Interviewer: What surface of the target does the binder cover?

Designer: The target is a pentapeptide repeat-containing protein from Limnoraphis robusta, possibly a single domain of it. The binder lies across its N-terminal loops, where leucines and aspartates recur among alanines, serines and arginines. Most of the contact comes from the binder's third helix. Every structure here, and every gain, loss or lack of change, is a computed estimate rather than a measurement.

Interviewer: The target sequence is: MRANLIRADLRSADLRSADLSGADLIRADLRSANLRSADLSGAYLRSADLSGANLGGADLRSADLSGADLSDIRWDNDTKWSNVVGLEEAYNVPEELKQQSGI

The starting binder is: PSEIQREINRLAREFERLKRSGGSAEELERVAESLLDLLERARGNPRLVSQIAYLIIRVSKQKKKNQ

Folding the sequences together gives this model.
Amino acid sequence: MRANLIRADLRSADLRSADLSGADLIRADLRSANLRSADLSGAYLRSADLSGANLGGADLRSADLSGADLSDIRWDNDTKWSNVVGLEEAYNVPEELKQQSGI
Amino acid sequence: PSEIQREINRLAREFERLKRSGGSAEELERVAESLLDLLERARGNPRLVSQIAYLIIRVSKQKKKNQ
């Protein structure tokens, strides 16, 4: 069982260090949310809007980003991207992240 | 405190009561549903949205434990 945040309006929410592992965030509005150091491992982020979100230090391992909007996200060397699903189907993926991920 | 803040506090107390009493997954689900409704009402207020989101996460984890 996982947190149900489908289509939740989380714009500009302070979610630093939040445990969102396995959370259902399908179509959630996360524009400009502060997700620093949040655990998003295995989260379902299909079609979520992450535009302008701060993912510094966040754990996105095995998260599903299919159809997510990644415009202007911030991230750093501590952000974990391994085994992300659907990054090739995400929108506006930063160029450096594409190169790092081989897409 | 605002009306939304009072509802957050009420739902947090209900959650803590259910947690201590071993409340059912169904009872916890009703708390989660109330929090989702409150989340929509808090639209545009990031401080309230953050509080509600953290509480939703805690309730969901407890519901999983109680299943």
């Amino acid at each position: 069982m996982r947190a149900n945040l489908i289509r939740a309006d989380l714009r500009s929410a302070d979610l630093r260090s939040a445990d969102l592992s396995g959370a259902d965030l399908i179509r959630a509005d996360l524009r400009s949310a502060n997700l620093r150091s949040a655990d998003l491992s295995g989260a379902y982020l299909r079609s979520a809007d992450l535009s302008g979100a701060n993912l510094g230090g966040a754990d996105l391992r095995s998260a599903d980003l299919s159809g997510a909007d990644l415009s202007d996200i911030r991230w750093d060397n501590d952000t974990k991207w391994s085994n992300v699903v659907g990054l090739e189907e995400a929108y506006n993926v930063p160029e450096e992240l594409k190169q790092q991920s081989g897409i | 405190p605002s009306e939304i803040q009072r509802e957050i506090n009420r739902l947090a107390r209900e959650f803590e009561r259910l947690k201590r009493s071993g409340g059912s997954a169904e009872e916890l689900e009703r708390v989660a549903e109330s929090l989702l409704d409150l989340l929509e009402r808090a639209r545009g207020n990031p401080r309230l949205v953050s509080q509600i989101a953290y509480l939703i996460i805690r309730v969901s984890k407890q519901k999983k434990k109680n299943q």

Each mutant is compared with the working design, meaning the best so far. What happens with L36M?

Designer: Binder L36, in the second helix, only grazes target N4. The modelled interface is essentially unchanged, so the working design keeps leucine. Methionine reaches both N4 and L5 of the target, but that extra contact apparently adds little.

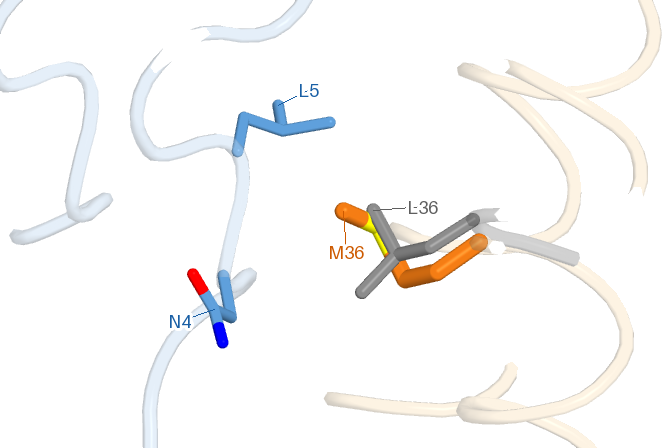
L36M beside target N4 and L5, with the old side chain gray, the new one orange and target residues blue. The close-ups each come from a single predicted structure, whose polar contacts are dashed; the text goes by what most predictions agree on, which may be fewer bonds.

Interviewer: What about S60T, in the third helix?

Designer: Binder S60 hydrogen-bonds to the backbone of target R2 and A3 and rests against A3. With threonine, the modelled interface holds level, and serine stays. T60 touches target M1, R2 and A3 but lacks the hydrogen bonds, so added packing may offset lost polar contact.

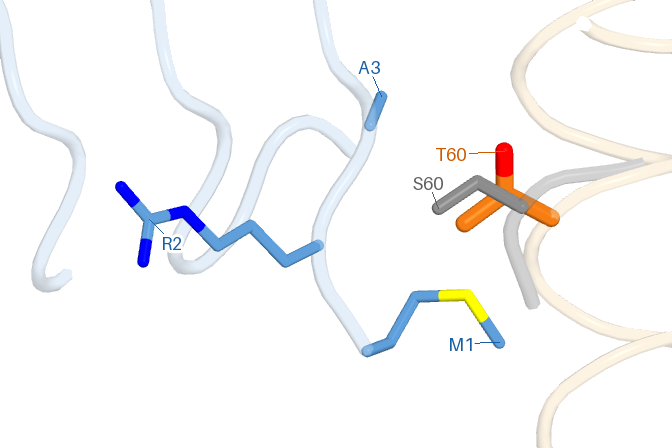
S60T with target M1, R2 and A3.

Interviewer: And S50D?

Designer: Binder S50, earlier in that helix, sits against target D14 and hydrogen-bonds to its backbone. The modelled interface deteriorates, and the substitution is dropped. The mutant has no reliable predicted placement, so I can only infer the cause: aspartate is larger than serine and would bring a negative charge up to D14.

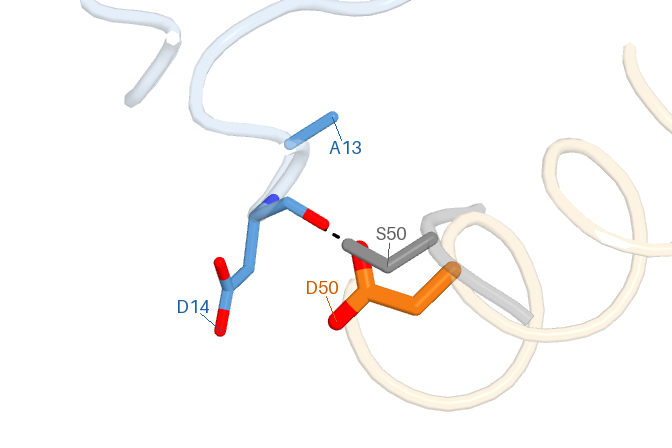
S50D near target A13 and D14.

Interviewer: How does its neighbor respond to V49Y?

Designer: Binder V49 makes a hydrophobic contact with target L10. Tyrosine makes the modelled interface deteriorate, so valine remains. The prediction gives no dependable binding arrangement. A long aromatic side chain probably does not fit where the compact valine meets the leucine.

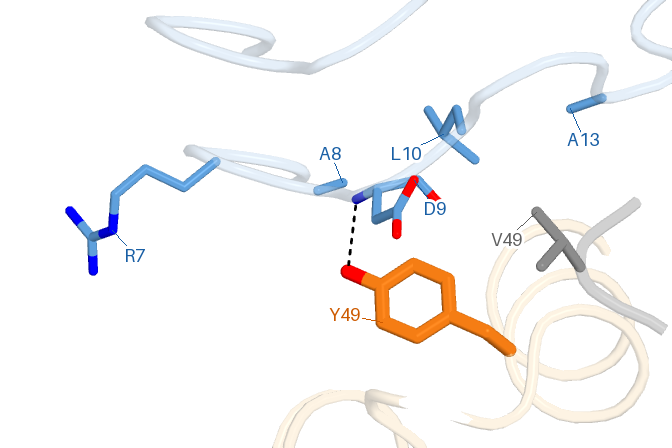
V49Y with target R7, A8, D9, L10 and A13.

Interviewer: What does K64W do?

Designer: Binder K64, near the end of the third helix, lies against target M1. The modelled interface improves, and this mutant becomes the working design. Tryptophan keeps the M1 contact and adds target R2. Its broad ring likely covers these side chains better than a flexible lysine does, and it removes a positive charge near the arginine.

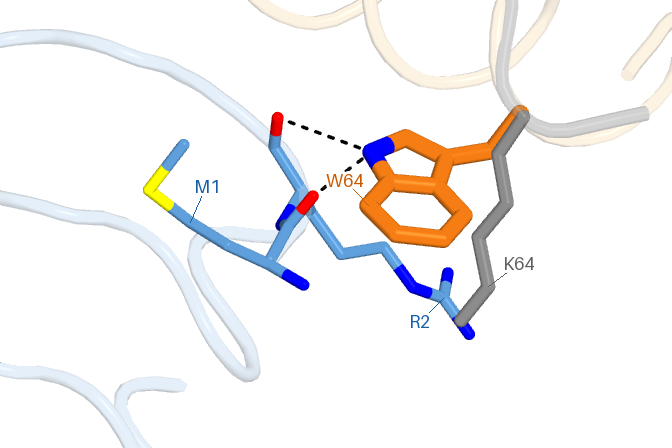
K64W beside target M1 and R2.

Interviewer: With W64 in place, what comes of S50T?

Designer: This again replaces the serine that touches target D14 and bonds to its backbone. The modelled interface deteriorates sharply, and S50 is retained. No trustworthy pose emerges. Threonine is uncharged and still has a hydroxyl, so charge cannot be the whole story at this position. Even an added methyl group may be too much for the space.

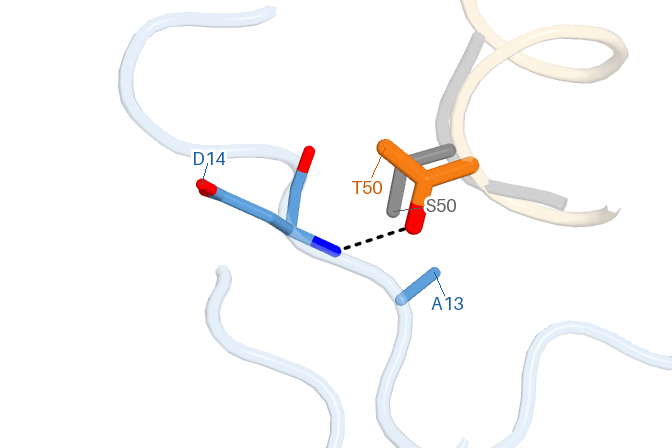
S50T near target A13 and D14.

Interviewer: What about A53V?

Designer: Binder A53, in the middle of the third helix, makes only faint contact with target L10 and L15. Here the modelled interface improves greatly, and V53 joins W64 in the working design. Valine nestles against target L5 and L15, probably filling hydrophobic space that alanine leaves empty. The gain comes even though, in this model, binder I56 loses touch with L5 and W64 with M1.

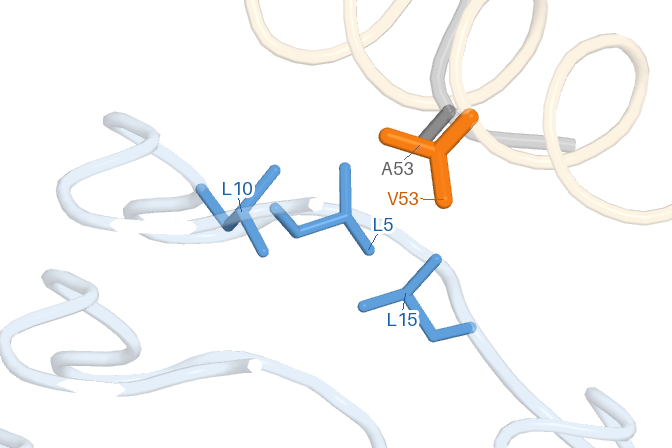
A53V among target L5, L10 and L15.

Interviewer: How does R43F fare?

Designer: Binder R43, in the loop before the third helix, lies against target D9 and forms a salt bridge with it, though it is also near the like charge of target R11. The modelled interface deteriorates badly, so arginine stays. Phenylalanine touches D9 and R11, while binder L39 gains contact with target L10 and binder K61 with target M1. The salt bridge is gone, however, and it seems to be worth more than the new packing and the relief of repulsion together.

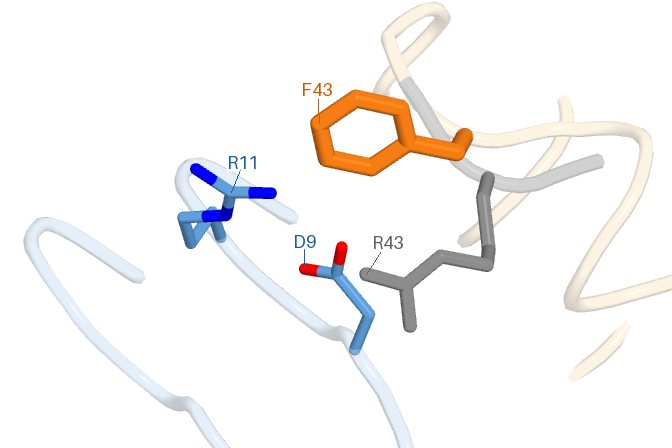
R43F beside target D9 and R11.

Interviewer: And Y54R?

Designer: Binder Y54, on the third helix, rests on target L15 and A18 and hydrogen-bonds to the backbone of R16. With arginine the modelled interface improves, and the working design now carries A53V+Y54R+K64W. R54 gives up A18 but keeps the L15 contact and the R16 bond. It also forms a salt bridge with target D14 and bonds to that residue's backbone. Arginine likely suits the spot because its hydrocarbon stem can lie along the leucine while its charged tip meets the aspartate.

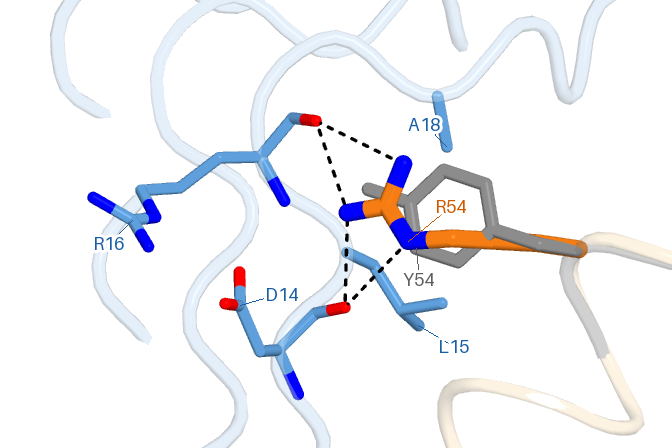
Y54R with target D14, L15, R16 and A18.

Interviewer: What happens one helical turn along, with I57D?

Designer: Binder I57 sits against target D19 and L20. The modelled interface deteriorates severely, and isoleucine is kept. The mutant cannot be placed on the target with confidence. Presumably aspartate both removes the hydrophobic contact with L20 and sets a negative charge beside D19.

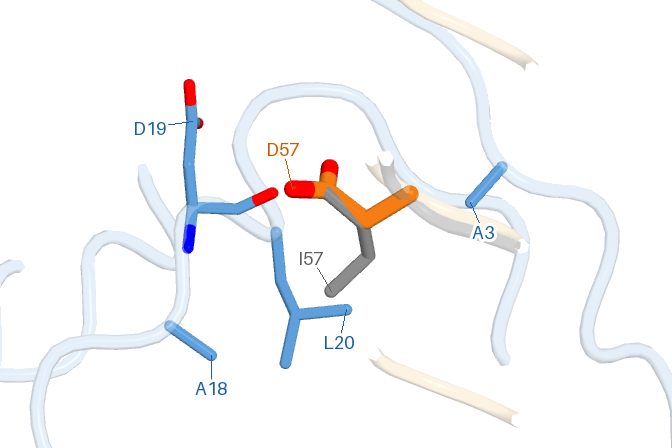
I57D laid onto the earlier design's pose, with target A3, A18, D19 and L20.

Interviewer: What does S50Y give?

Designer: Binder S50 still holds its contact and backbone hydrogen bond with target D14. Tyrosine brings a large deterioration of the modelled interface and is discarded. Its pose is uncertain too. Aspartate, threonine and tyrosine differ in chemistry, yet all are bigger than serine, which suggests a tight spot where a small hydroxyl side chain can just reach the backbone.

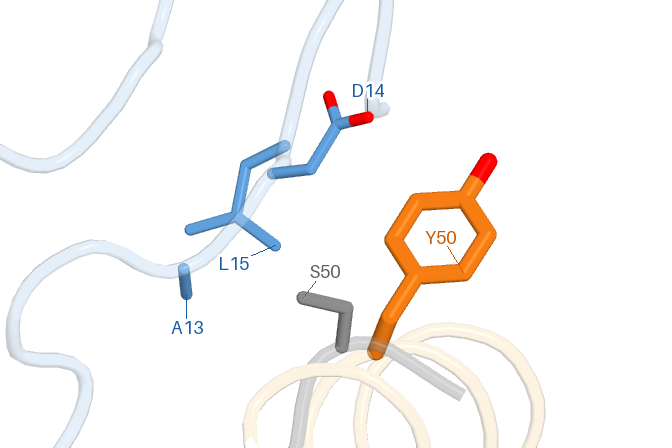
S50Y near target A13, D14 and L15.

Interviewer: What about R54W?

Designer: Binder R54 has the salt bridge to target D14, bonds to the D14 and R16 backbone, and contact with L15. The modelled interface deteriorates steeply, so R54 remains. Tryptophan keeps a bond to the D14 backbone but otherwise lies against target S17 and A18. Binder S50 also loses its packing against D14, and I57 against D19. Losing the charge pair cannot easily explain everything, since tyrosine lacks it too, so the bulkier ring may be disturbing its neighbors as well.

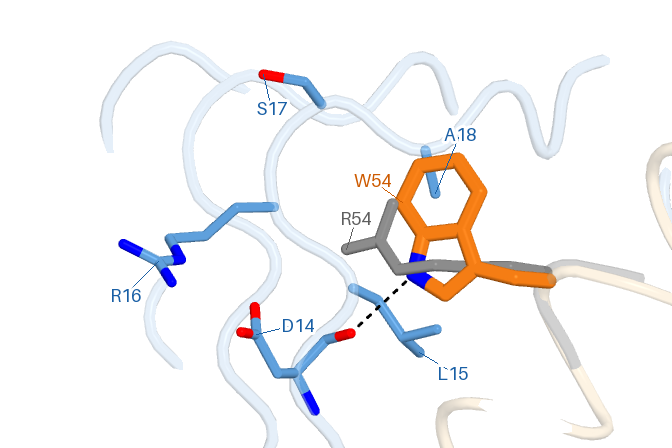
R54W with target D14, L15, R16, S17 and A18.

Interviewer: How about K61G?

Designer: Binder K61, late in the third helix, forms a salt bridge with target D19. The modelled interface deteriorates, and the lysine stays. Glycine merely brushes target M1. The missing charge pair is the likely cause, although glycine also tends to loosen a helix, and this mutant cannot separate those effects.

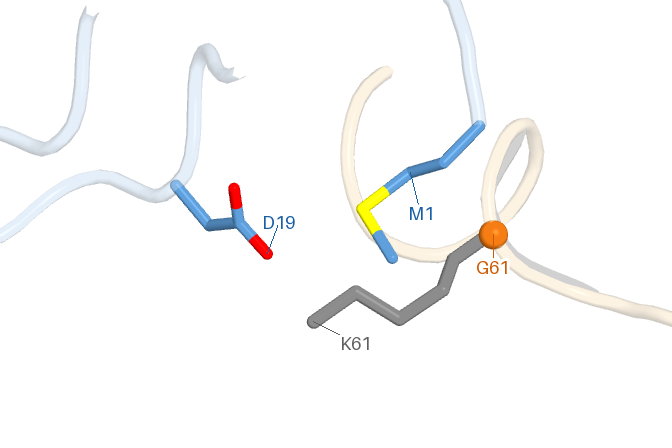
K61G with target M1 and D19.

Interviewer: And W64F?

Designer: In the working design's current model, binder W64 touches both M1 and R2 of the target. The modelled interface stays about the same with phenylalanine, so tryptophan is left in place. F64 contacts only R2. That suggests an aromatic ring against the arginine is the useful feature, with the M1 contact mattering less.

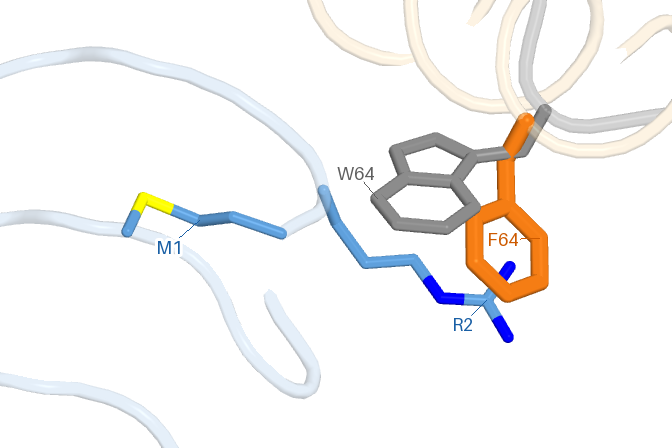
W64F beside target M1 and R2.

Interviewer: What follows from V49P?

Designer: Binder V49 is the valine against target L10. A marked deterioration of the modelled interface follows, and proline is not adopted. P49 leaves L10 and only skims target D9. Binder V53 picks up L10, but binder P46 loses its contact with target S12. Proline may distort the start of the helix, and together with the tyrosine result, this suggests the position needs something close to valine's shape.

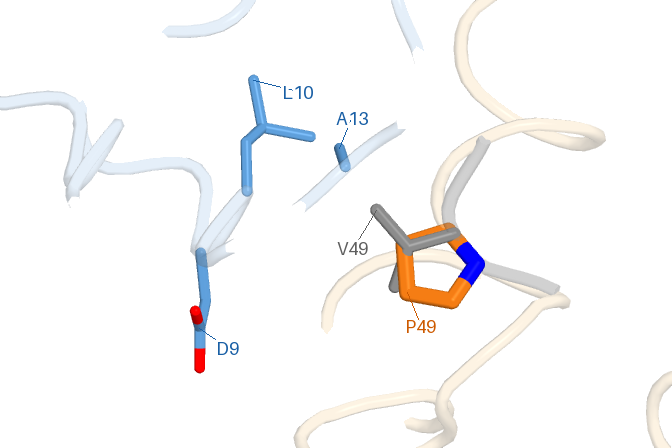
V49P with target D9, L10 and A13.

Interviewer: What about S60W?

Designer: In the working design, binder S60 simply rests against target A3. The modelled interface deteriorates heavily, and serine is kept. Tryptophan also touches just A3, so the contacts do not explain the drop. Since threonine is tolerated in the starting design, limited room is a reasonable guess.

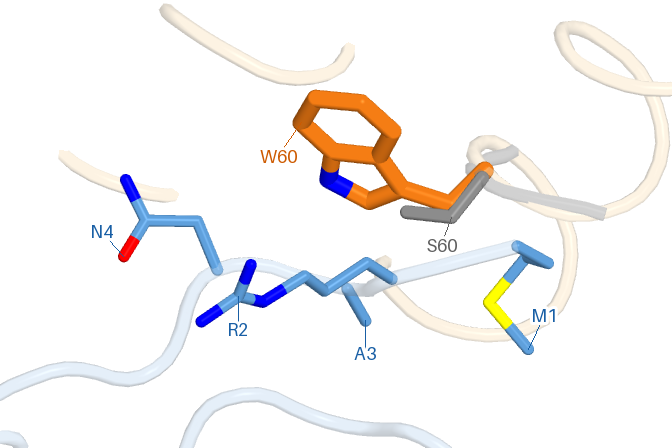
S60W with target M1, R2, A3 and N4.

Interviewer: Which design comes out best overall?

Designer: It is the one carrying A53V+Y54R+K64W: PSEIQREINRLAREFERLKRSGGSAEELERVAESLLDLLERARGNPRLVSQIVRLIIRVSKQKWKNQ

Its modelled interface improves greatly over the start and is predicted with confidence, with A53V giving the largest step. In this model, binder I56 touches target L5 and W64 touches M1, so those contacts are not lost for good. Whether the design really binds is unknown.

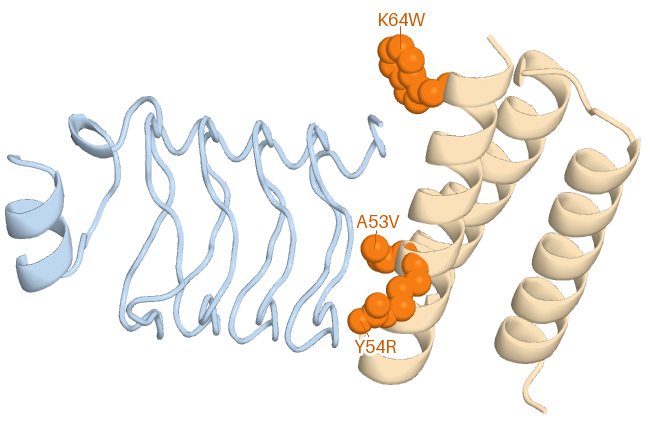
The whole final complex, with the target pale blue, the binder pale orange and the side chains that differ from the start as orange spheres.

Interviewer: So what does this target want from a binder?

Designer: The predictions favor a helix that lays compact hydrophobic side chains against the target's leucines: binder V49 against L10, V53 against L5 and L15, and I57 against L20. Binder I56 and P46 add contacts with L5 and S12, though neither is varied here. Around that core, the predictions favor positive charges paired with the target's aspartates, namely binder R43 with D9, R54 with D14 and K61 with D19.

They also favor serine at binder position 50, bonded to the backbone of target D14, a small side chain such as serine or threonine at 60, and an aromatic ring at 64 against target R2. They weigh against enlarging position 50, putting large rings at 49 or 60 or tryptophan at 54, placing proline at 49, bringing aspartate up to the target's own aspartates, and giving up the salt bridges, even in exchange for more packing.